# Designing a minibinder against an ArsR family regulator

The target, an ArsR family transcriptional regulator from Hyphomicrobiales (possibly one domain of it), presents a largely helical site where aromatic and aliphatic side chains mix with charged ones. The chemical problem is to shield the nonpolar surface from water without crowding it or burying an unpaired charge.

Target sequence: MSPLESSRQAPADAALLFAALGDTTRLEIVSRLADGRPRSIAQLTEGLALTRQGVAKHLTVLERAGVVASRRVGREHRFAVRPEAIVTARRYLDRVSEQWDDALWRLKSFVEV

Starting binder, 63 residues in three helices: QSFREELRRQFRSYVKKRAPKKSEKEINDALKDLDAPIEKLVPISSVFGGDPFEKRREEILNS

This is the structural model for those sequences.
Amino acid sequence: MSPLESSRQAPADAALLFAALGDTTRLEIVSRLADGRPRSIAQLTEGLALTRQGVAKHLTVLERAGVVASRRVGREHRFAVRPEAIVTARRYLDRVSEQWDDALWRLKSFVEV
Amino acid sequence: QSFREELRRQFRSYVKKRAPKKSEKEINDALKDLDAPIEKLVPISSVFGGDPFEKRREEILNS
Repeated sequence: MSPLESSRQAPADAALLFAALGDTTRLEIVSRLADGRPRSIAQLTEGLALTRQGVAKHLTVLERAGVVASRRVGREHRFAVRPEAIVTARRYLDRVSEQWDDALWRLKSFVEV
Repeated sequence: QSFREELRRQFRSYVKKRAPKKSEKEINDALKDLDAPIEKLVPISSVFGGDPFEKRREEILNS
């Protein structure tokens, strides 16, 4: 079940997505959201060596990069992974892999002629 | 010392080893085709701690 997004985010640049994910704490937070269930900051903070304020700062980075979206439920903000971010990241990886293959075959041809 | 620099050095070394008769200009022109792919790899490398396509690269170049 996909979480309901509370507001439209600016379209995520794939480079920004990967930059936001290049932190071990943010990767752990995203893994806790991987099942698609929205979670509060308190839930995401459980078992991390961080304060709720620290987790909130990481979630802000993830939200600005388009990786997560938030919704207010009563007094709580709940966060979930944006499915579009996963699609964008997969497409970027596939495109980079293909461009690498093409460039590498051309380089190999250059050295063999 | 950067990820970009190391990759470029590896590719230059590969070309010099496999095609030692190529001029420096020919080598530089050929390696220029890799600049855009290298730049696209940079954000990915921050997540993976390096080049996630390294094995595929070696398969192609050494096939």

All structures and changes in binding described here come from calculation, and none is verified by experiment. Each candidate is compared with the parent sequence, the best design so far, and its mutations are carried forward only where stated. Residues belong to the binder unless labelled as the target's.

## V15I, L34F, R57M

How does a candidate with one mutation in each helix fare?

Prediction: The calculation strongly disfavors it and finds no reliable binding arrangement. In the parent, V15 rests against target L107, F110 and V111, L34 against target A103, and R57 against target L104. All the replacements are hydrophobic, so matching nonpolar with nonpolar is evidently not enough.

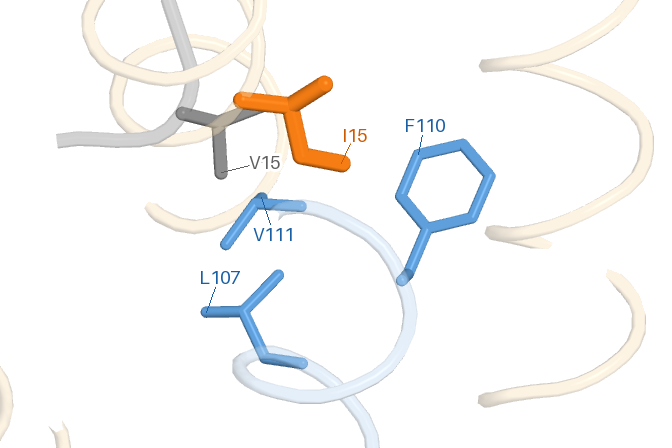
V15I beside target L107, F110 and V111, with the old side chain gray, the new one orange and target residues blue. Dashes in these pictures mark polar contacts in a single prediction; the text follows the consensus of the predictions, so the two can differ.

## K22I, L41W, I60V

What happens when position 41 grows while position 60 shrinks?

Prediction: This candidate is heavily disfavored, and its placement is uncertain. The parent's K22 touches target F110, L41 meets target W100, and I60 covers target D101, L104 and W105. Tryptophan may crowd the middle of the interface, while valine may leave a gap.

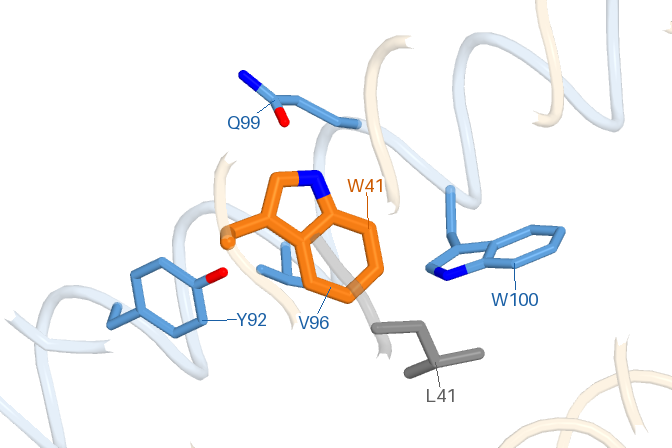
L41W superimposed on the parent's pose, near target Y92, V96, Q99 and W100.

## A19L, L41A, I44L

Does redistributing aliphatic bulk help?

Prediction: The calculation disfavors it by a wide margin, leaving no dependable complex. A19 normally adjoins target V111, and I44 nestles among target F18, Y92, L93 and V96. Leucine branches differently from isoleucine and may fit poorly there, while alanine at 41 would cover less of target W100.

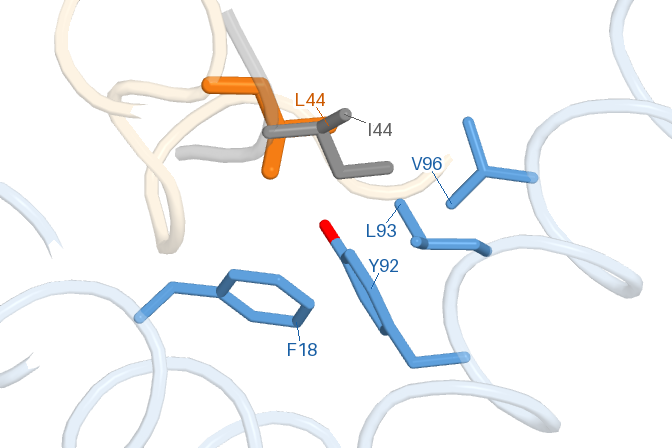
I44L with target F18, Y92, L93 and V96.

## R18E, A19V, I44P

How do a charge reversal, a valine and a proline combine?

Prediction: They are strongly disfavored, and the binder finds no settled position. R18 and A19 both border target V111 in the parent. Proline lacks a backbone NH, so at 44 it could distort helix 2 where it meets target F18 and L93.

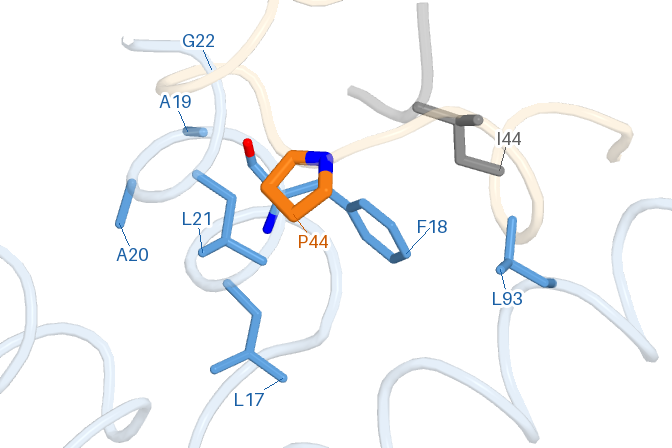
I44P superimposed on the parent's pose, near target F18, L21 and L93.

## D33Y, V47F, I60E

What follows from adding two rings and relocating an acid?

Prediction: The candidate is sharply disfavored, with no trustworthy bound structure. It removes D33's salt bridge to target R106 and enlarges V47, which fits against target F18 and L21. Glutamate at 60 might also repel target D101.

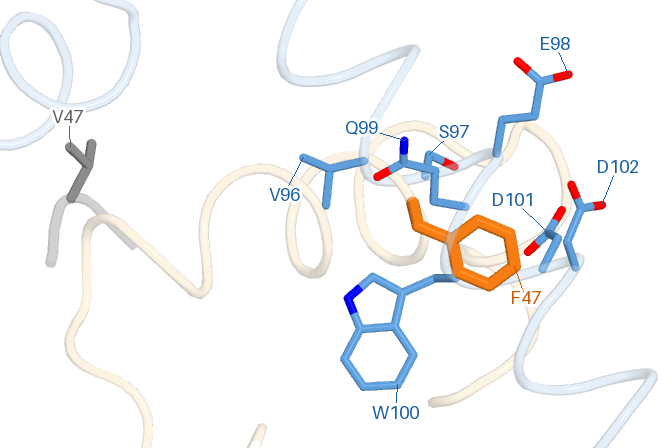
V47F superimposed on the parent's pose, with target V96 through D102 drawn.

## F53Y, R57K, L61H

How does helix 3 respond to these mutations?

Prediction: The calculation strongly disfavors them and cannot place the binder reliably. In the parent, F53 lies against target S97 and W100, while R57 and L61 flank target L104. The added hydroxyl and imidazole may be costly to bury there.

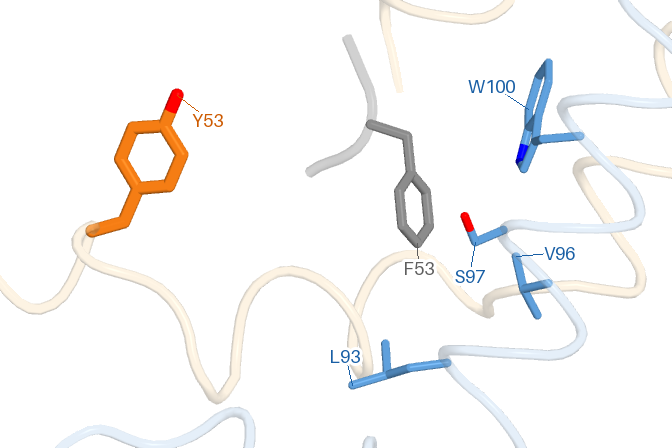
F53Y superimposed on the parent's pose, near target L93, V96, S97 and W100.

## Y14R, D33N, I60L

Does this more positively charged candidate suit the site?

Prediction: It is greatly disfavored, and no clear binding mode emerges. Arginine replaces the ring that covers target L107 and V111, and neutral asparagine cannot form a salt bridge with target R106. Either change, or the altered branching at 60, could contribute.

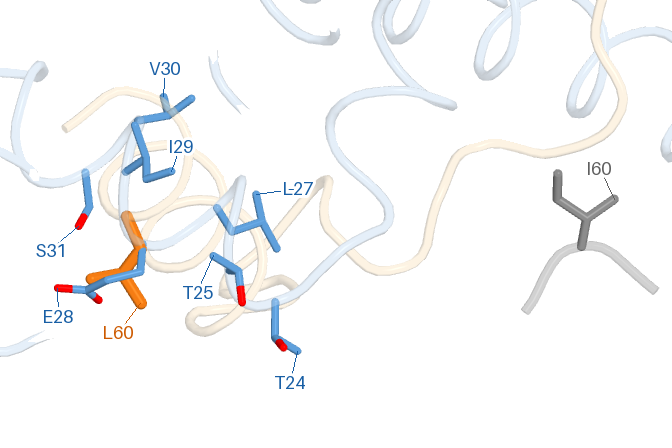
I60L superimposed on the parent's pose, with target T24, T25 and L27 through S31 drawn.

## K22L, E26F, P37Y

What does extra nonpolar surface in and before helix 2 do?

Prediction: The calculation neither favors nor disfavors it. Where proline meets target W100, Y37 also reaches target Q99 and A103 and hydrogen-bonds to target R106. F26 keeps glutamate's contact with target F110, but L22 only grazes that ring, and V15 loses target L107. Gains and losses may cancel.

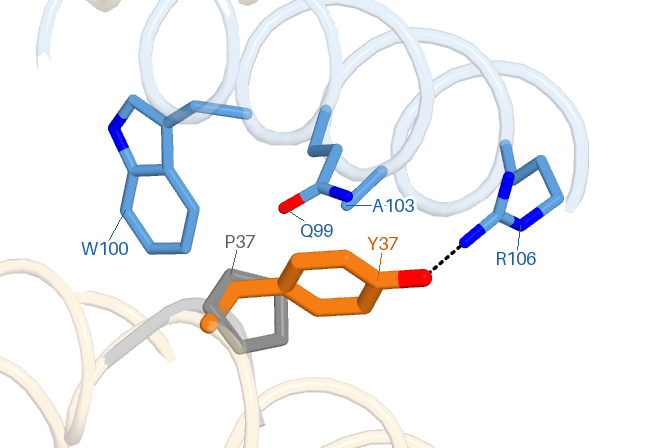
P37Y with target Q99, W100, A103 and R106.

## F11A, L34Y, L41D

How does the candidate fare with alanine, tyrosine and aspartate?

Prediction: It is heavily disfavored and has no convincing docked structure. Alanine removes the F11 ring that spans target W100, L104 and L107. Aspartate at 41 and tyrosine at 34 would bring polar groups toward target W100 and A103, plausibly at a cost in lost hydration.

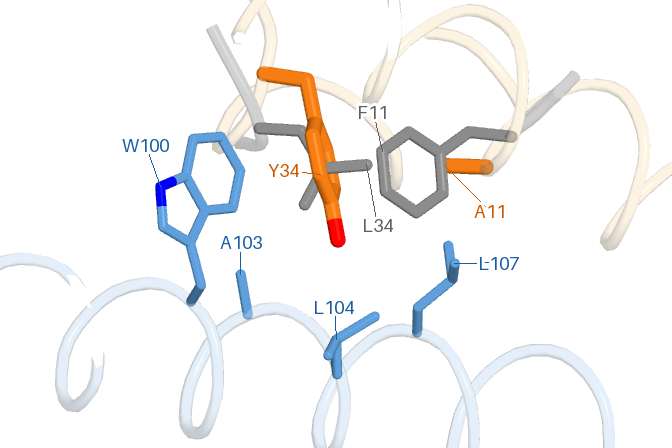
L34Y and F11A with target W100, A103, L104 and L107.

## E26L, L34I, I44K

What comes of these mutations, all in helix 2?

Prediction: The calculation strongly disfavors them, leaving the complex unresolved. Lysine at 44 is a likely liability, since it would put a charge among target F18, Y92, L93 and V96. The changes facing target F110 and A103, at 26 and 34, cannot be judged separately.

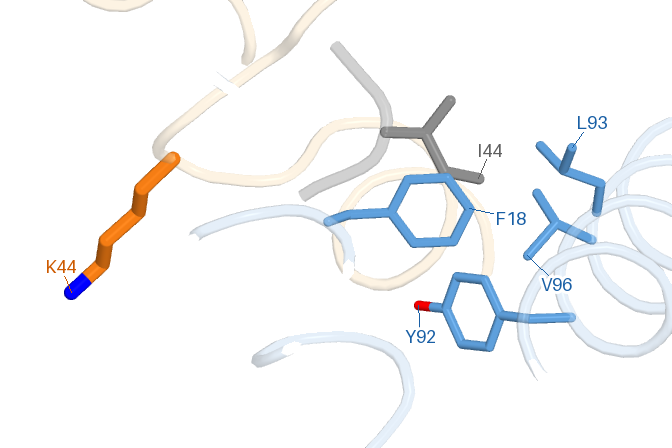
I44K superimposed on the parent's pose, near target F18, Y92, L93 and V96.

## F11I, L34F, I44V

What if one side chain grows while two shrink?

Prediction: This candidate is favored and becomes the parent sequence. F34 extends leucine's contact with target A103 to target W100, L104 and L107. I11 keeps target W100 and L107 but releases target L104, while V44 keeps target F18, Y92 and L93 but releases target V96. S46 gains a hydrogen bond to the backbone of target F18.

L34F also appears in the first, disfavored candidate, which retains F11. Shrinking residue 11 may make room for the new ring, although no candidate isolates that pairing.

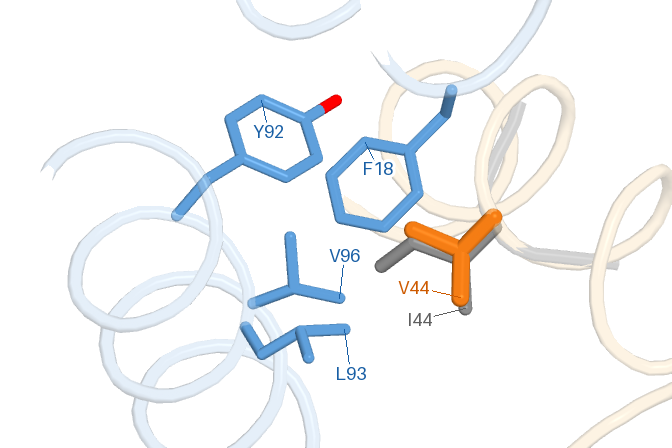
I44V with target F18, Y92, L93 and V96.

## E26L, F34K, F53Y

How does the new parent respond to these mutations?

Prediction: They are sharply disfavored, with no stable placement found. Lysine would bring charge into the nonpolar patch that F34 covers around target W100 and L107. E26L, by target F110, and F53Y, by target V96 and S97, each recur from earlier disfavored candidates.

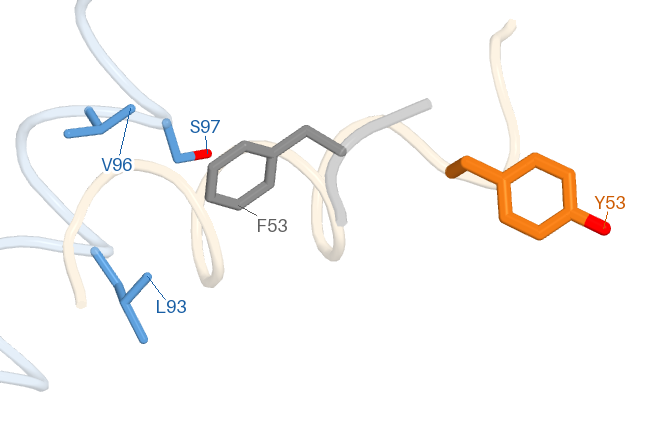
F53Y superimposed on the parent's pose, near target L93, V96 and S97.

## K32N, F34L, P37L

What do an asparagine and two leucines do in helix 2?

Prediction: The calculation rates this candidate about level with the parent. Residue 32 has no lasting target contact either way. L34 only brushes target W100, A103 and L107, and D33 loses its salt bridge. L37 gives up proline's backbone hydrogen bond to target W100 but adds contact with target Q99, and K22 bonds to the backbone of target F110, perhaps compensating.

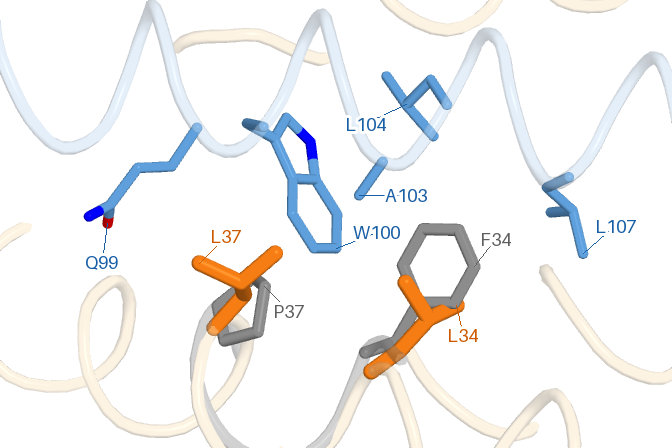
F34L and P37L with target Q99, W100, A103, L104 and L107.

## A19D, P43A, V44I

Does restoring isoleucine alongside two other mutations help?

Prediction: The candidate is disfavored. D19 still touches target V111, and I44 meets the same residues as valine. A43 loses proline's contact with target A15 and only skims target F18 and Y92. Hydrogen bonds from K40 to target Y92 and from S46 to target F18 disappear, possibly outweighing a new salt bridge between R18 and target E112.

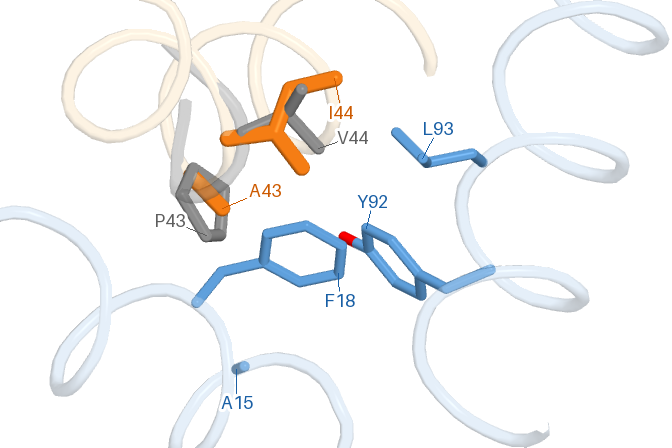
V44I and P43A with target A15, F18, Y92 and L93.

## P43I, S46K, R57M

How do isoleucine, lysine and methionine fare together?

Prediction: The calculation favors them, and this candidate becomes the parent sequence. I43 keeps proline's contact with target A15 and adds target F18 and Y92, while K40 and V44 now reach target V96. M57 covers target W100 and L104 as arginine does, without the charge. K46 loses serine's hydrogen bond and lightly touches target F18, A19 and G22. Broader nonpolar coverage may explain the gain, though no mutation can be credited alone.

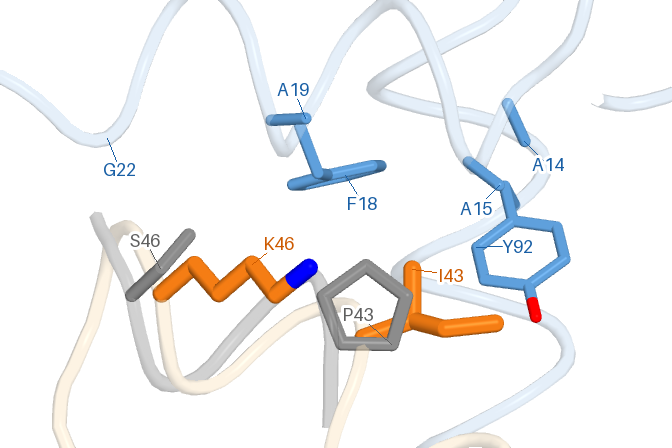
P43I and S46K with target A15, F18, A19, G22 and Y92.

## K22V, F34I, I60M

What follows from these aliphatic replacements?

Prediction: They are strongly disfavored, and the binding geometry is undetermined. Valine shortens the side chain reaching target F110, and methionine changes the shape facing target L104 and W105. Isoleucine, branched close to the backbone, may fit beside target A103 less well than phenylalanine or leucine.

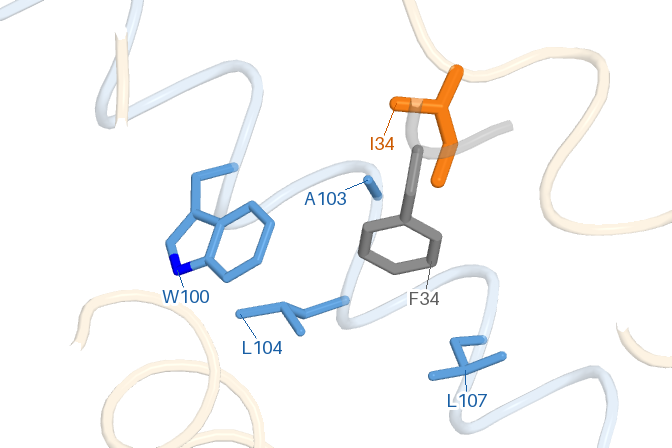
F34I superimposed on the parent's pose, near target W100, A103, L104 and L107.

## D33Y, I60W, L61P

How do two large rings and a proline affect the candidate?

Prediction: The calculation disfavors it heavily. Y33 trades the salt bridge for nonionic contact with target A103, R106 and L107. W60 and P61 make no sustained target contact, whereas I60 and L61 together cover target D101, L104, W105, L107 and K108. Excess bulk and a helix-breaking proline may dislodge the end of helix 3.

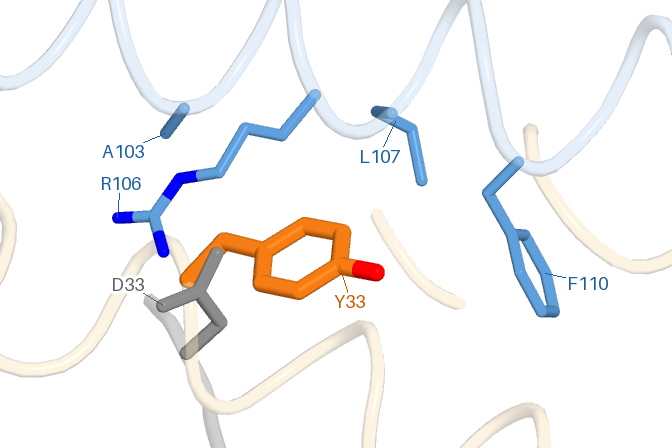
D33Y with target A103, R106, L107 and F110.

## A30K, F34D, I60V

What happens with two new charges and a smaller residue 60?

Prediction: This candidate is greatly disfavored and yields no credible complex. Lysine replaces a compact alanine against target F110, and valine offers target L104 and W105 less surface. Aspartate at 34 would swap a ring for a charge beside target W100 and L107, probably a poor exchange.

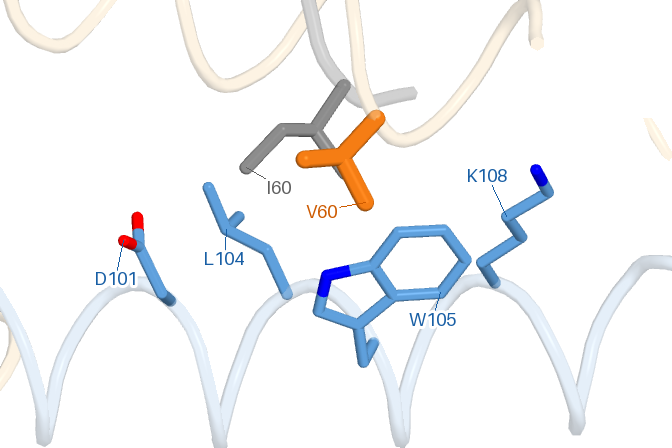
I60V with target D101, L104, W105 and K108.

## F34L, V44T, F48I

What results from removing two rings and adding a hydroxyl?

Prediction: The calculation shows no real preference, so the parent stays. L34 retains only target A103, while I48, like phenylalanine, touches target L93. T44 resembles valine in shape and keeps target F18, Y92 and L93, though not target V96. New contacts from V15 and E26 to target F110 may offset the losses.

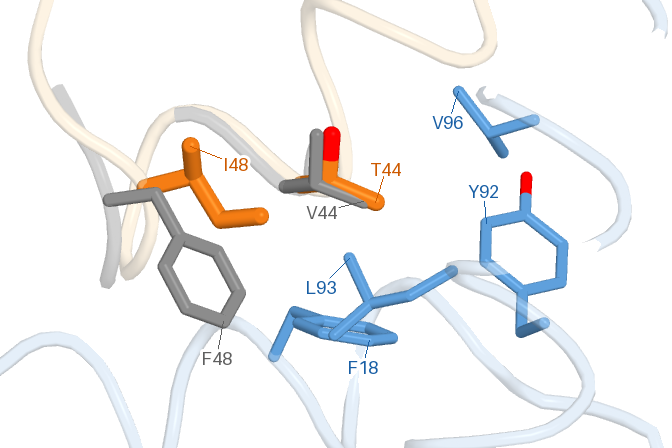
V44T and F48I with target F18, Y92, L93 and V96.

## What this target wants from a binder

The best design carries F11I, L34F, P43I, I44V, S46K and R57M, and the calculation favors it strongly over the start.

Final sequence: QSFREELRRQIRSYVKKRAPKKSEKEINDALKDFDAPIEKLVIVSKVFGGDPFEKRMEEILNS

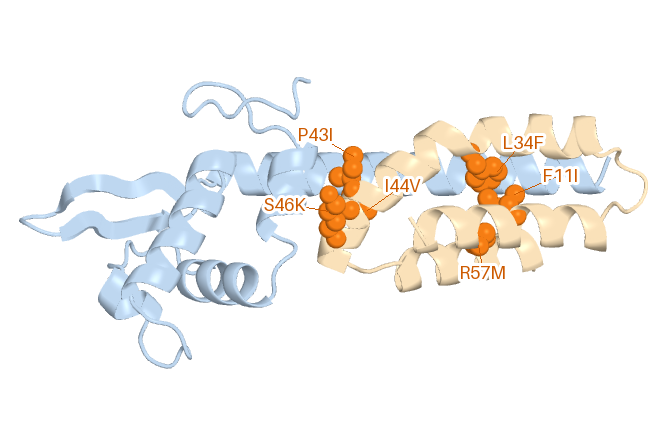
The final complex, with the target pale blue, the binder pale orange and side chains that differ from the start as orange spheres.

The predictions favor closely fitted nonpolar side chains along target W100, L104 and L107, supplied by I11, F34, L41, F53, M57, I60 and L61. Leucine can also serve at 34 in some combinations. Around target F18, Y92 and L93, they favor isoleucine at 43 and a small, branched residue at 44, either valine or possibly threonine, supported by V47 and F48.

Y14 and V15 cover target L107 and V111. Polar links in the final model include salt bridges from D33 to target R106 and from R56 to target D101, and a hydrogen bond from K40 to target Q99.

The predictions argue against charge at 34, 41 or 44, proline at 44 or 61, and tyrosine at 53. Every candidate that replaces L41 or I60 is strongly disfavored, even when the replacement is hydrophobic. Because mutations always arrive in groups, these preferences are inferences about combinations.